The target is the biotin carboxyl carrier protein of a bacterial acetyl-CoA carboxylase, and the binder is an antibody Fv.

Target: GHTVKSPMVGTFYRASNPGAKPFVEIGDTIKEGETICIVEAMKILNEIEADKSGTVTKILVDNGQAVEYGQPLYVIE

Starting design: VH: QVQLKESGPGLVAPSQSLSITCTVSGFSGILKRVNWVRQPPEKGLEWLGMIHTNSRTDYNSALKSRLSITKDNSKSQVFLKMNSLQTDDTARYYCAMDPNLQGFQYWGQGTLVTVSA VL: NIMMTQSPSSLAVSAGEKVTMSCKSSQSLYNSDFDINWLAWYQQKPGQSPKLLIYWASNRASGVPDRFTGSGSGTDFTLTINSVQTEDLAVYYCHQSLEGNTFGGGTKLEIK

Predicted starting complex, target first:
């Protein structure tokens, strides 16, 4: 399947705040351009958008985990 | 630049439904966190609900059973539907967008909805 | 649900004076993941739509004069106007976005 990768270094978050539902869950159908997570760096909350449409089959990073440029975040099919 | 404009019916009879359209111009891409907020005459602001980038919605819990928010990204439009209107639903209805999680940066001018027999 | 209480409900000051107004939430607005207090302040001048002044408790929005200062954390927040101008006549609302969205009842500022 296609992997959606982080475009930057930062901290991965699945939701916009602790009380919110995650942007995506395994099994969700998403469209190119939809926000799928946040990568936070230096107090900037960068919304990461899906680069292809598909169904999320895997989430490769835990909430609050540091991520690097190019690191796979999601698998979509 | 980014502009929001509400278009609604003006006058609605009690027990009927309200439909308002928010049209966003000057913003490229999928609409981000568009909120609906109302303000009764000479009263404060009341948040009604929001539609997220991925089309999931959140609603004011007190009003959730009467509200539906949807969007059409290809037309840059967000729609509010509110059922079972009563006179105390008379208010100015605003749409407002939070593009980057830094608050509602863009507001429409609001549209007055009067609920009267 | 998070309740937001603003005080005072109204006040009047002379131009050039310093103004403070209070916003209290029924539970902490602090998010430790982002190190953010999810509190904003809005200004609504007569006949106008609300305008964002302060986000994340203390950050001024673009174009907002530096006489407007937000401070506080957790449950207690303050908006300060260091030298009030006549154009600052408005109602000021605080707003939480940690869980759902809630506006405070507003503080009306009048210029004597």
């Amino acid at each position: 399947g296609h992997t959606v990768k982080s475009p930057m270094v930062g901290t991965f978050y699945r939701a916009s705040n602790p009380g919110a539902k995650p942007f995506v869950e395994i099994g969700d159908t998403i469209k190119e351009g939809e926000t799928i997570c946040i990568v936070e760096a230096m107090k900037i909350l960068n919304e990461i958008e899906a680069d292809k449409s598909g169904t999320v089959t895997k989430i490769l990073v835990d909430n609050g985990q540091a991520v690097e440029y190019g690191q796979p975040l999601y698998v979509i099919e | 630049q980014v502009q929001l404009k509400e278009s609604g019916p003006g006058l609605v009879a009690p027990s009927q439904s309200l439909s308002i359209t928010c049209t966003v111009s000057g913003f490229s891409g999928i609409l981000k966190r568009v909120n609906w907020v109302r303000q009764p005459p000479e009263k404060g602001l009341e948040w009604l609900g929001m539609i997220h980038t991925n089309s999931r919605t959140d609603y004011n819990s007190a009003l959730k059973s009467r509200l539906s928010i949807t969007k059409d990204n290809s037309k840059s439009q967000v729609f509010l539907k509110m059922n079972s209107l009563q006179t105390d639903d008379t208010a100015r209805y605003y749409c407002a967008m939070d593009p980057n999680l830094q608050g509602f940066q863009y507001w429409g001018q609001g549209t007055l909805v009067t609920v009267s027999a | 649900n998070i309740m937001m209480t603003q005080s005072p409900s109204s006040l009047a000051v002379s131009a050039g004076e310093k103004v403070t107004m209070s916003c209290k939430s029924s539970q902490s607005l602090y998010n430790s993941d982002f190190d953010i207090n999810w509190l904003a302040w809005y200004q609504q001048k007569p006949g106008q739509s609300p305008k964002l002044l302060i986000y994340w408790a203390s950050n001024r929005a673009s174009g907002v004069p530096d006489r407007f200062t937000g401070s506080g954390s957790g449950t207690d927040f303050t908006l300060t106007i260091n030298s009030v101008q006549t154009e600052d006549l408005a109602v000021y609302y605080c707003h939480q976005s940690l869980e759902g969205n809630t506006f405070g009842g507003g503080t009306k500022l009048e210029i004597k």

The site combines strand residues Y13, I38, E40, L45 and E47 with loops that include A15 to P18, K21 to F23, E32 to T35, K43 and N63. Binder residues are marked VH or VL and numbered sequentially along each chain; unmarked residues are the target's. The structures are computed, so every effect on binding is a prediction, not a measurement. Each trial is compared with the reference, the best design so far, beginning with the starting design.

Do VH I30H and R33N in CDR-H1, with VH L101V in CDR-H3, leave the target bound more firmly? No, less firmly, by prediction. Neither this variant nor the starting design settles into a reliable pose, so contacts cannot explain the difference.

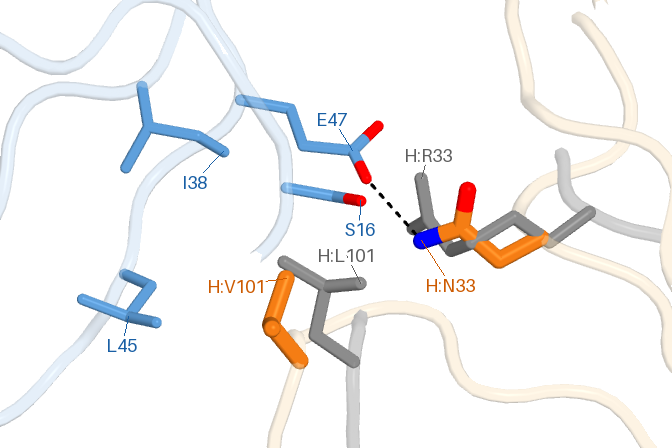
VH L101V and R33N are shown with target S16, I38, L45 and E47, with old side chains gray, new ones orange and target residues blue. Dashes in these pictures mark polar contacts in a single prediction; the description keeps to bonds found in a majority of the models.

Does the binder attach better after VH T53S, VH N100S and VL D35N? Yes, it is predicted to attach far better. A well-defined pose appears, with VH S53 in CDR-H2 hydrogen bonding to the T35 backbone, VH S100 in CDR-H3 grazing E47, and VL N35 in CDR-L1 resting against K43. The smaller VH side chains may let the loops seat, but no single mutation can take the credit. All three enter the reference.

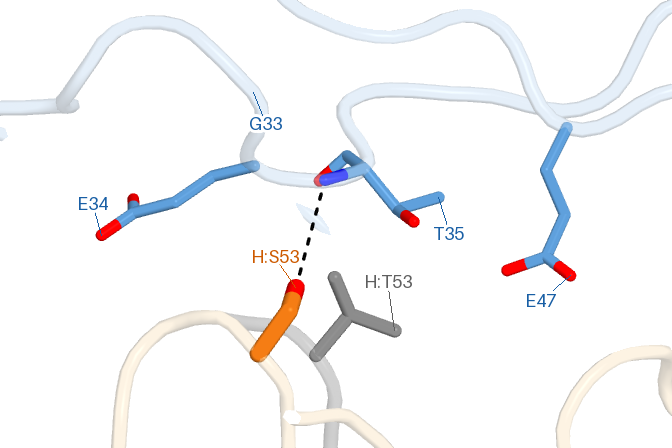
VH T53S is shown with target G33, E34, T35 and E47.

How does VH K32E change affinity? It probably lowers it sharply. This CDR-H1 lysine lies against E47 and forms a salt bridge with it. Glutamate would put a negative charge beside another, a likely reason that the variant has no dependable pose.

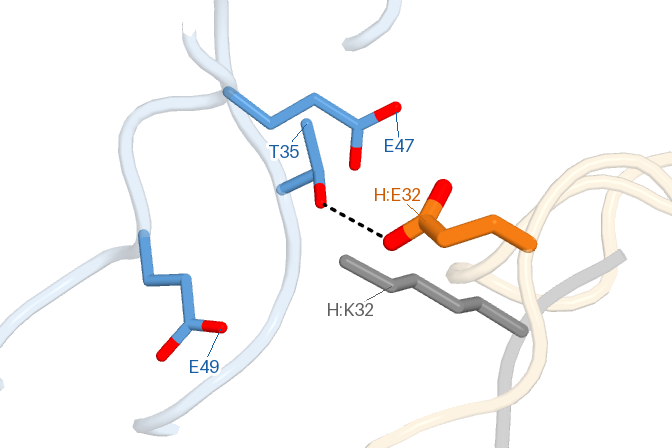
VH K32E is shown with target T35, E47 and E49.

What happens if we go with VH R33P, next door? Predicted binding gets much weaker. The arginine also forms a salt bridge with E47, and without it the pose becomes uncertain. Proline removes the charge and constrains the backbone, and either could matter.

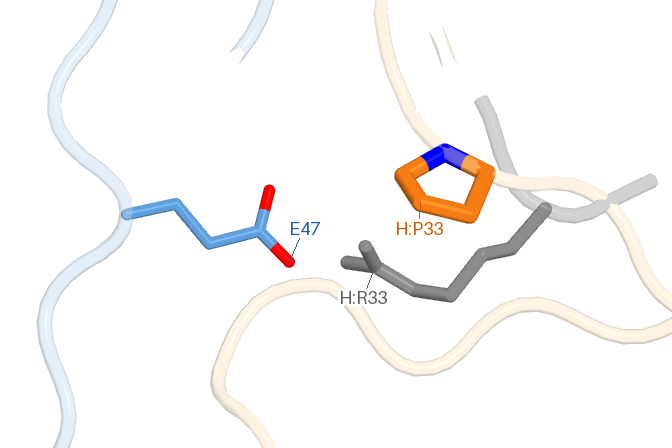
VH R33P is shown with target E47.

Is binding increased, decreased or unchanged by VH K32F, R33H and P99L together? Greatly decreased, in the model. Phenylalanine and a mostly neutral histidine replace both positive partners of E47, and no clear pose remains. The lost charges are a plausible cause, though replacing VH P99, which skims E47 from CDR-H3, may contribute.

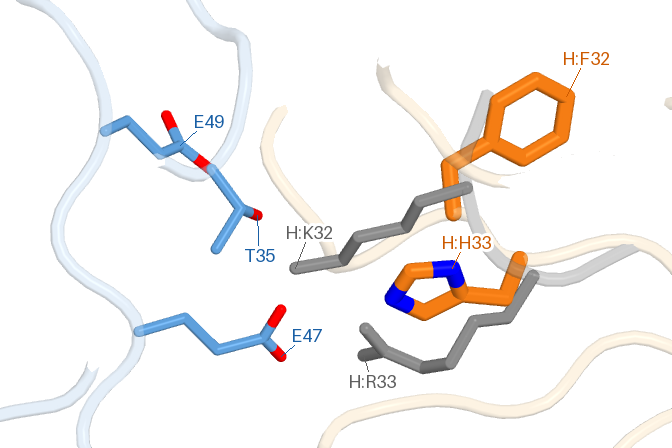
VH K32F and R33H, laid onto the reference pose, are shown with target T35, E47 and E49.

Does VH R33V improve binding, or is it a liability? It is a large predicted liability, and the pose is again unresolved. Valine spares the backbone proline's constraint, yet is short and uncharged. The two single substitutions therefore suggest that the arginine's salt bridge to E47 is what matters.

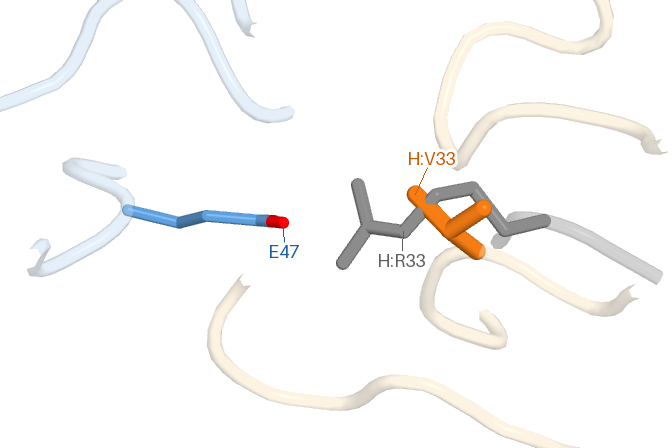
VH R33V is shown with target E47.

Is the target held more firmly with VL F34Y? No, the model has it held far less firmly. This CDR-L1 phenylalanine nestles against Y13, S16, I38, E40 and L45, whereas the tyrosine variant finds no convincing placement. The added hydroxyl may lack room, or a hydrogen-bond partner, in this partly hydrophobic patch.

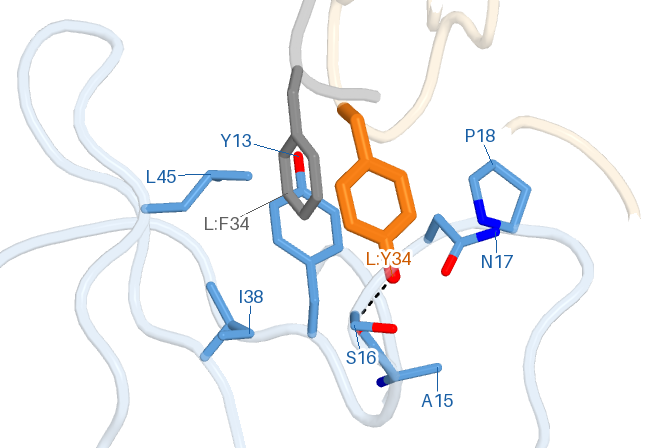
VL F34Y is shown with target Y13, A15, S16, N17, P18, I38 and L45.

Does the binder attach better when VH N54D accompanies VL F34Y? No, it is expected to attach far less well, with no settled pose. VH N54 in CDR-H2 hydrogen bonds to the F23 backbone, and aspartate lacks its side-chain donor. However, VL F34Y is already very costly alone, so the aspartate's own effect is unknown.

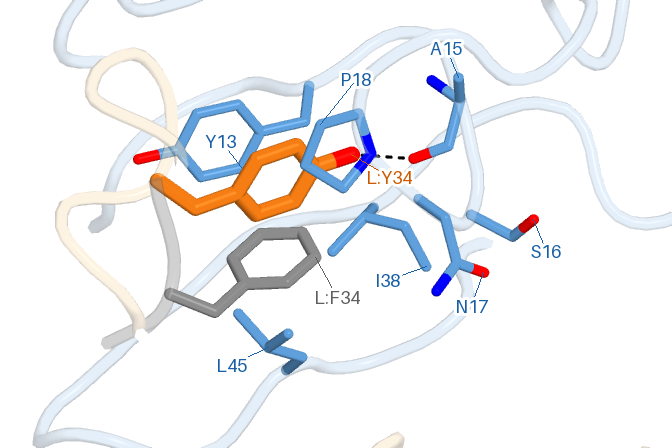
VL F34Y is shown with target Y13, A15, S16, N17, P18, I38 and L45.

How do VH I30A, VL I36S and VL S97T change affinity? They probably lower it greatly. In the reference, VH I30 leans on G33, VL I36 in CDR-L1 covers L45, and VL S97 in CDR-L3 brushes N17. The variant has no trustworthy pose. Shortening both isoleucines removes nonpolar surface, which may explain the loss, though the threonine could share the blame.

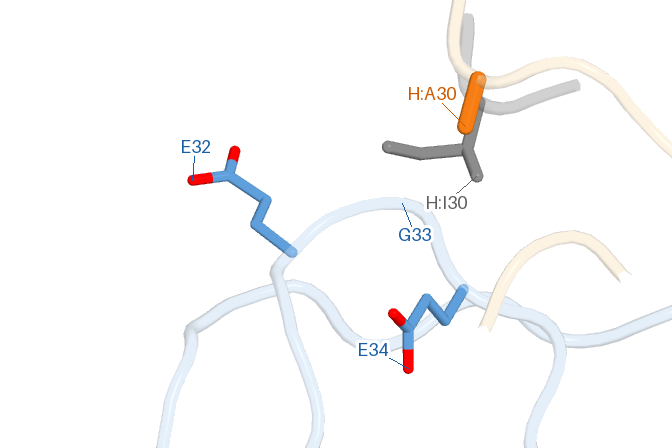
VH I30A, laid onto the reference pose, is shown with target E32, G33 and E34.

What happens to binding with VL D33W in CDR-L1? It improves greatly, by prediction. The aspartate contacts only Y13, through packing and a backbone hydrogen bond. Tryptophan spreads across Y13, A15, S16, N17, P18 and N63. Its broad ring apparently outweighs the loss of that bond and of packing between VH L101 and S16, VL N31 and P18, and VL I36 and L45. This becomes the reference.

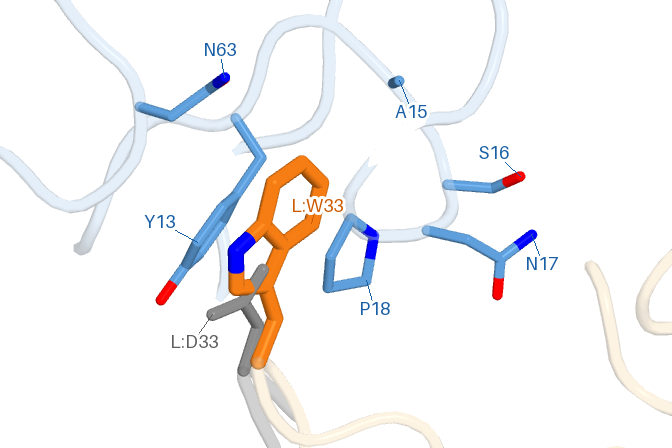
VL D33W is shown with target Y13, A15, S16, N17, P18 and N63.

Do VH I30N, VH L101H and VL W33Y increase binding, decrease it or leave it unchanged? They decrease computed binding steeply. The tyrosine hydrogen bonds to N63 and, through its backbone, to Y13, but leaves A15 and S16 uncovered. VH N30 only skims E32 to E34, where isoleucine sat against G33. VH H101 keeps the leucine's contact with L45 and adds a hydrogen bond to E47, while VH R33 loses its salt bridge there. The new contacts, including some elsewhere, seem a poor exchange for that bridge and the lost packing.

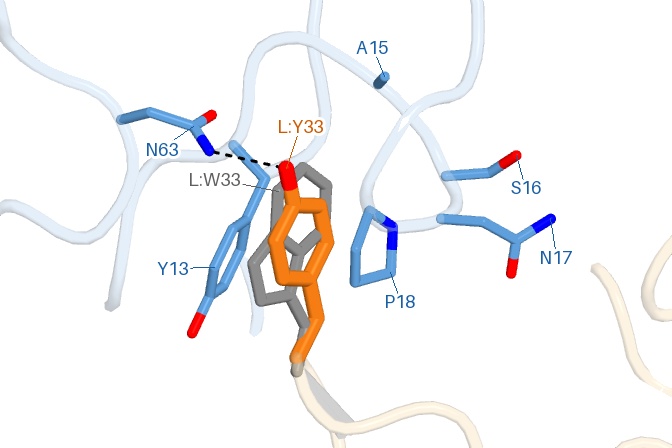
VL W33Y is shown with target Y13, A15, S16, N17, P18 and N63.

Are VH S53F and P99F a help or a liability? They are a predicted liability. VH F53 trades the serine's hydrogen bond to the T35 backbone for packing against F23, E34 and T35, while VH F99, like the proline, hardly meets E47. VH K32 gains a salt bridge to E49, and VH R56 leaves K21. A small polar residue may suit VH 53 better, but the mutations are not separated.

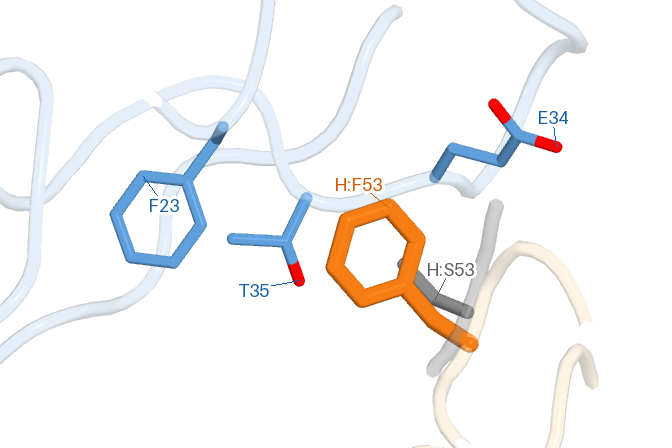
VH S53F is shown with target F23, E34 and T35.

Do VH N54G, VH S100P and VL N31S give a firmer hold? No, a far looser one in the model. VH G54 loses the hydrogen bond to the F23 backbone, and VL S31 in CDR-L1 loses those to N17 and the S16 backbone. Both now make only glancing contact, as does VH P100. Elsewhere, VH K32 switches from E47 to E49, VH R56 moves from K21 to a salt bridge with D28, and VL W38 loses its hydrogen bond to N17. The asparagines may help hold the loops in register.

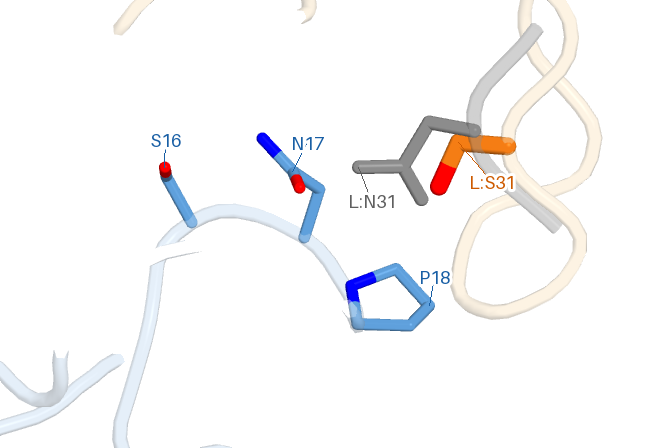
VL N31S is shown with target S16, N17 and P18.

Does the binder attach better with VH R33D, VL W33K and VL L98S? No, its predicted attachment is far poorer, and the pose is undefined. Aspartate reverses the charge facing E47, lysine removes the ring spanning Y13 to P18, and serine shortens the CDR-L3 leucine that rests on N17. Any of these could contribute.

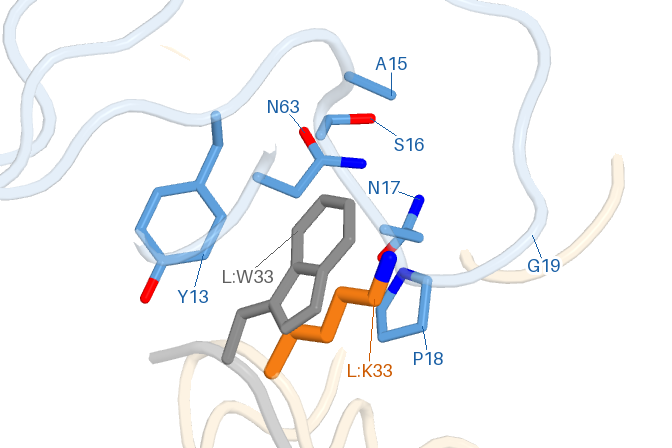
VL W33K, laid onto the reference pose, is shown with target Y13, A15 to G19, and N63.

How does VL N35D, restoring the starting residue, change affinity? It probably leaves it about unchanged. The asparagine by now only grazes K43, and the aspartate makes no lasting contact with the target despite that lysine's opposite charge. The reference keeps asparagine.

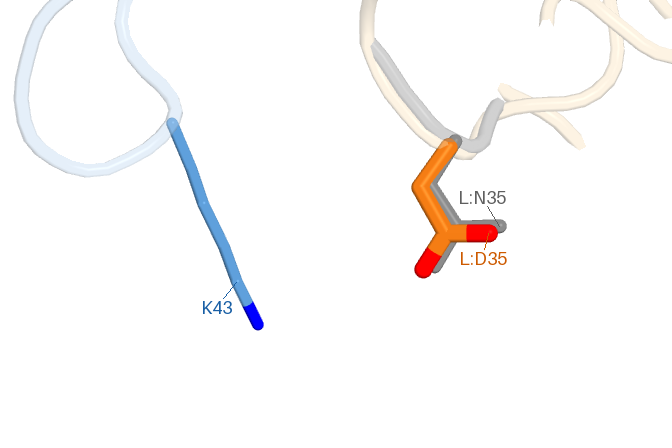
VL N35D is shown with target K43.

What happens if VL N35D comes with VL W38R, also in CDR-L1? Modelled binding improves. Arginine keeps the tryptophan's hydrogen bond to N17 without packing on it, and VL D35 makes a backbone hydrogen bond with K43. VH R56 gains a hydrogen bond to the P22 backbone, VH L101 returns to S16 and VL N31 to P18, while VL W33 leaves S16. Since VL N35D alone is neutral, the gain probably comes from the arginine or the pairing, perhaps by letting nearby residues settle. Both mutations enter the reference.

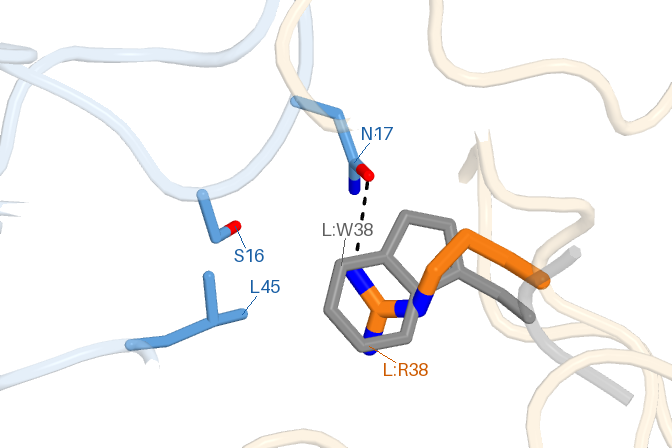
VL W38R is shown with target S16, N17 and L45.

Is binding increased, decreased or unchanged by VL S32G? Essentially unchanged, by prediction. Serine and glycine alike only brush P18 from CDR-L1, so this side chain seems to contribute little. The reference keeps serine.

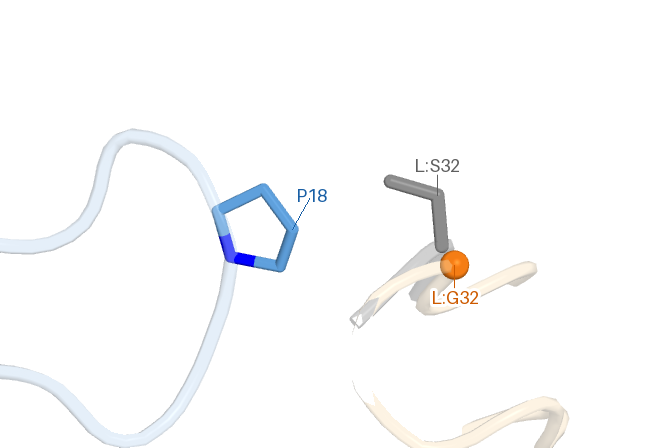
VL S32G is shown with target P18.

The best design carries VH T53S, VH N100S, VL D33W and VL W38R, with VL D35 back as it began. It has a confidently modelled interface and is predicted to bind far better than the starting design.

Final design: VH: QVQLKESGPGLVAPSQSLSITCTVSGFSGILKRVNWVRQPPEKGLEWLGMIHSNSRTDYNSALKSRLSITKDNSKSQVFLKMNSLQTDDTARYYCAMDPSLQGFQYWGQGTLVTVSA VL: NIMMTQSPSSLAVSAGEKVTMSCKSSQSLYNSWFDINRLAWYQQKPGQSPKLLIYWASNRASGVPDRFTGSGSGTDFTLTINSVQTEDLAVYYCHQSLEGNTFGGGTKLEIK

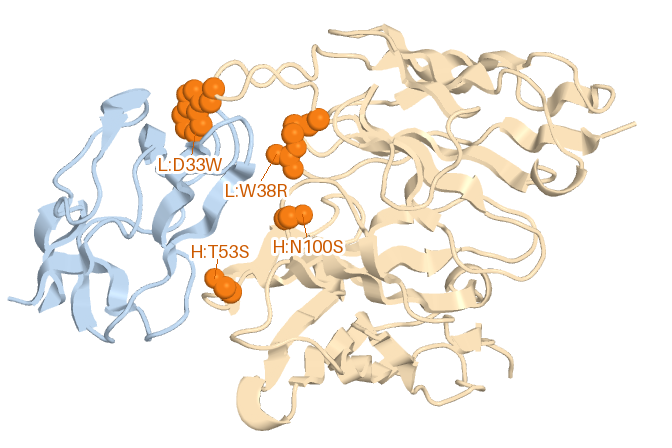
The final complex is shown with the target pale blue, the binder pale orange, and side chains that differ from the start as orange spheres.

For this target, the predictions favor long, positive side chains at VH K32 and R33, both paired with E47. They favor tryptophan at VL 33, across Y13 and the A15 to P18 loop, and phenylalanine at VL 34, against Y13, I38, E40 and L45. Single mutations support each of these choices.

With less certainty, they favor hydrogen bonders along the target's loops: serine at VH 53 for T35, asparagine at VH 54 for F23, asparagine at VL 31 for S16 and N17, and arginine at VL 38, alongside VL D35, for N17. Nonpolar VH I30, VH L101, VL I36 and VL L98 supply surrounding packing, while VL 32 and VL 35 tolerate the swaps tried.

The predictions argue against removing or reversing the positive charges facing E47, adding a hydroxyl at VL 34, or shrinking the ring at VL 33. Extra contacts elsewhere do not appear to make up for losing these anchors.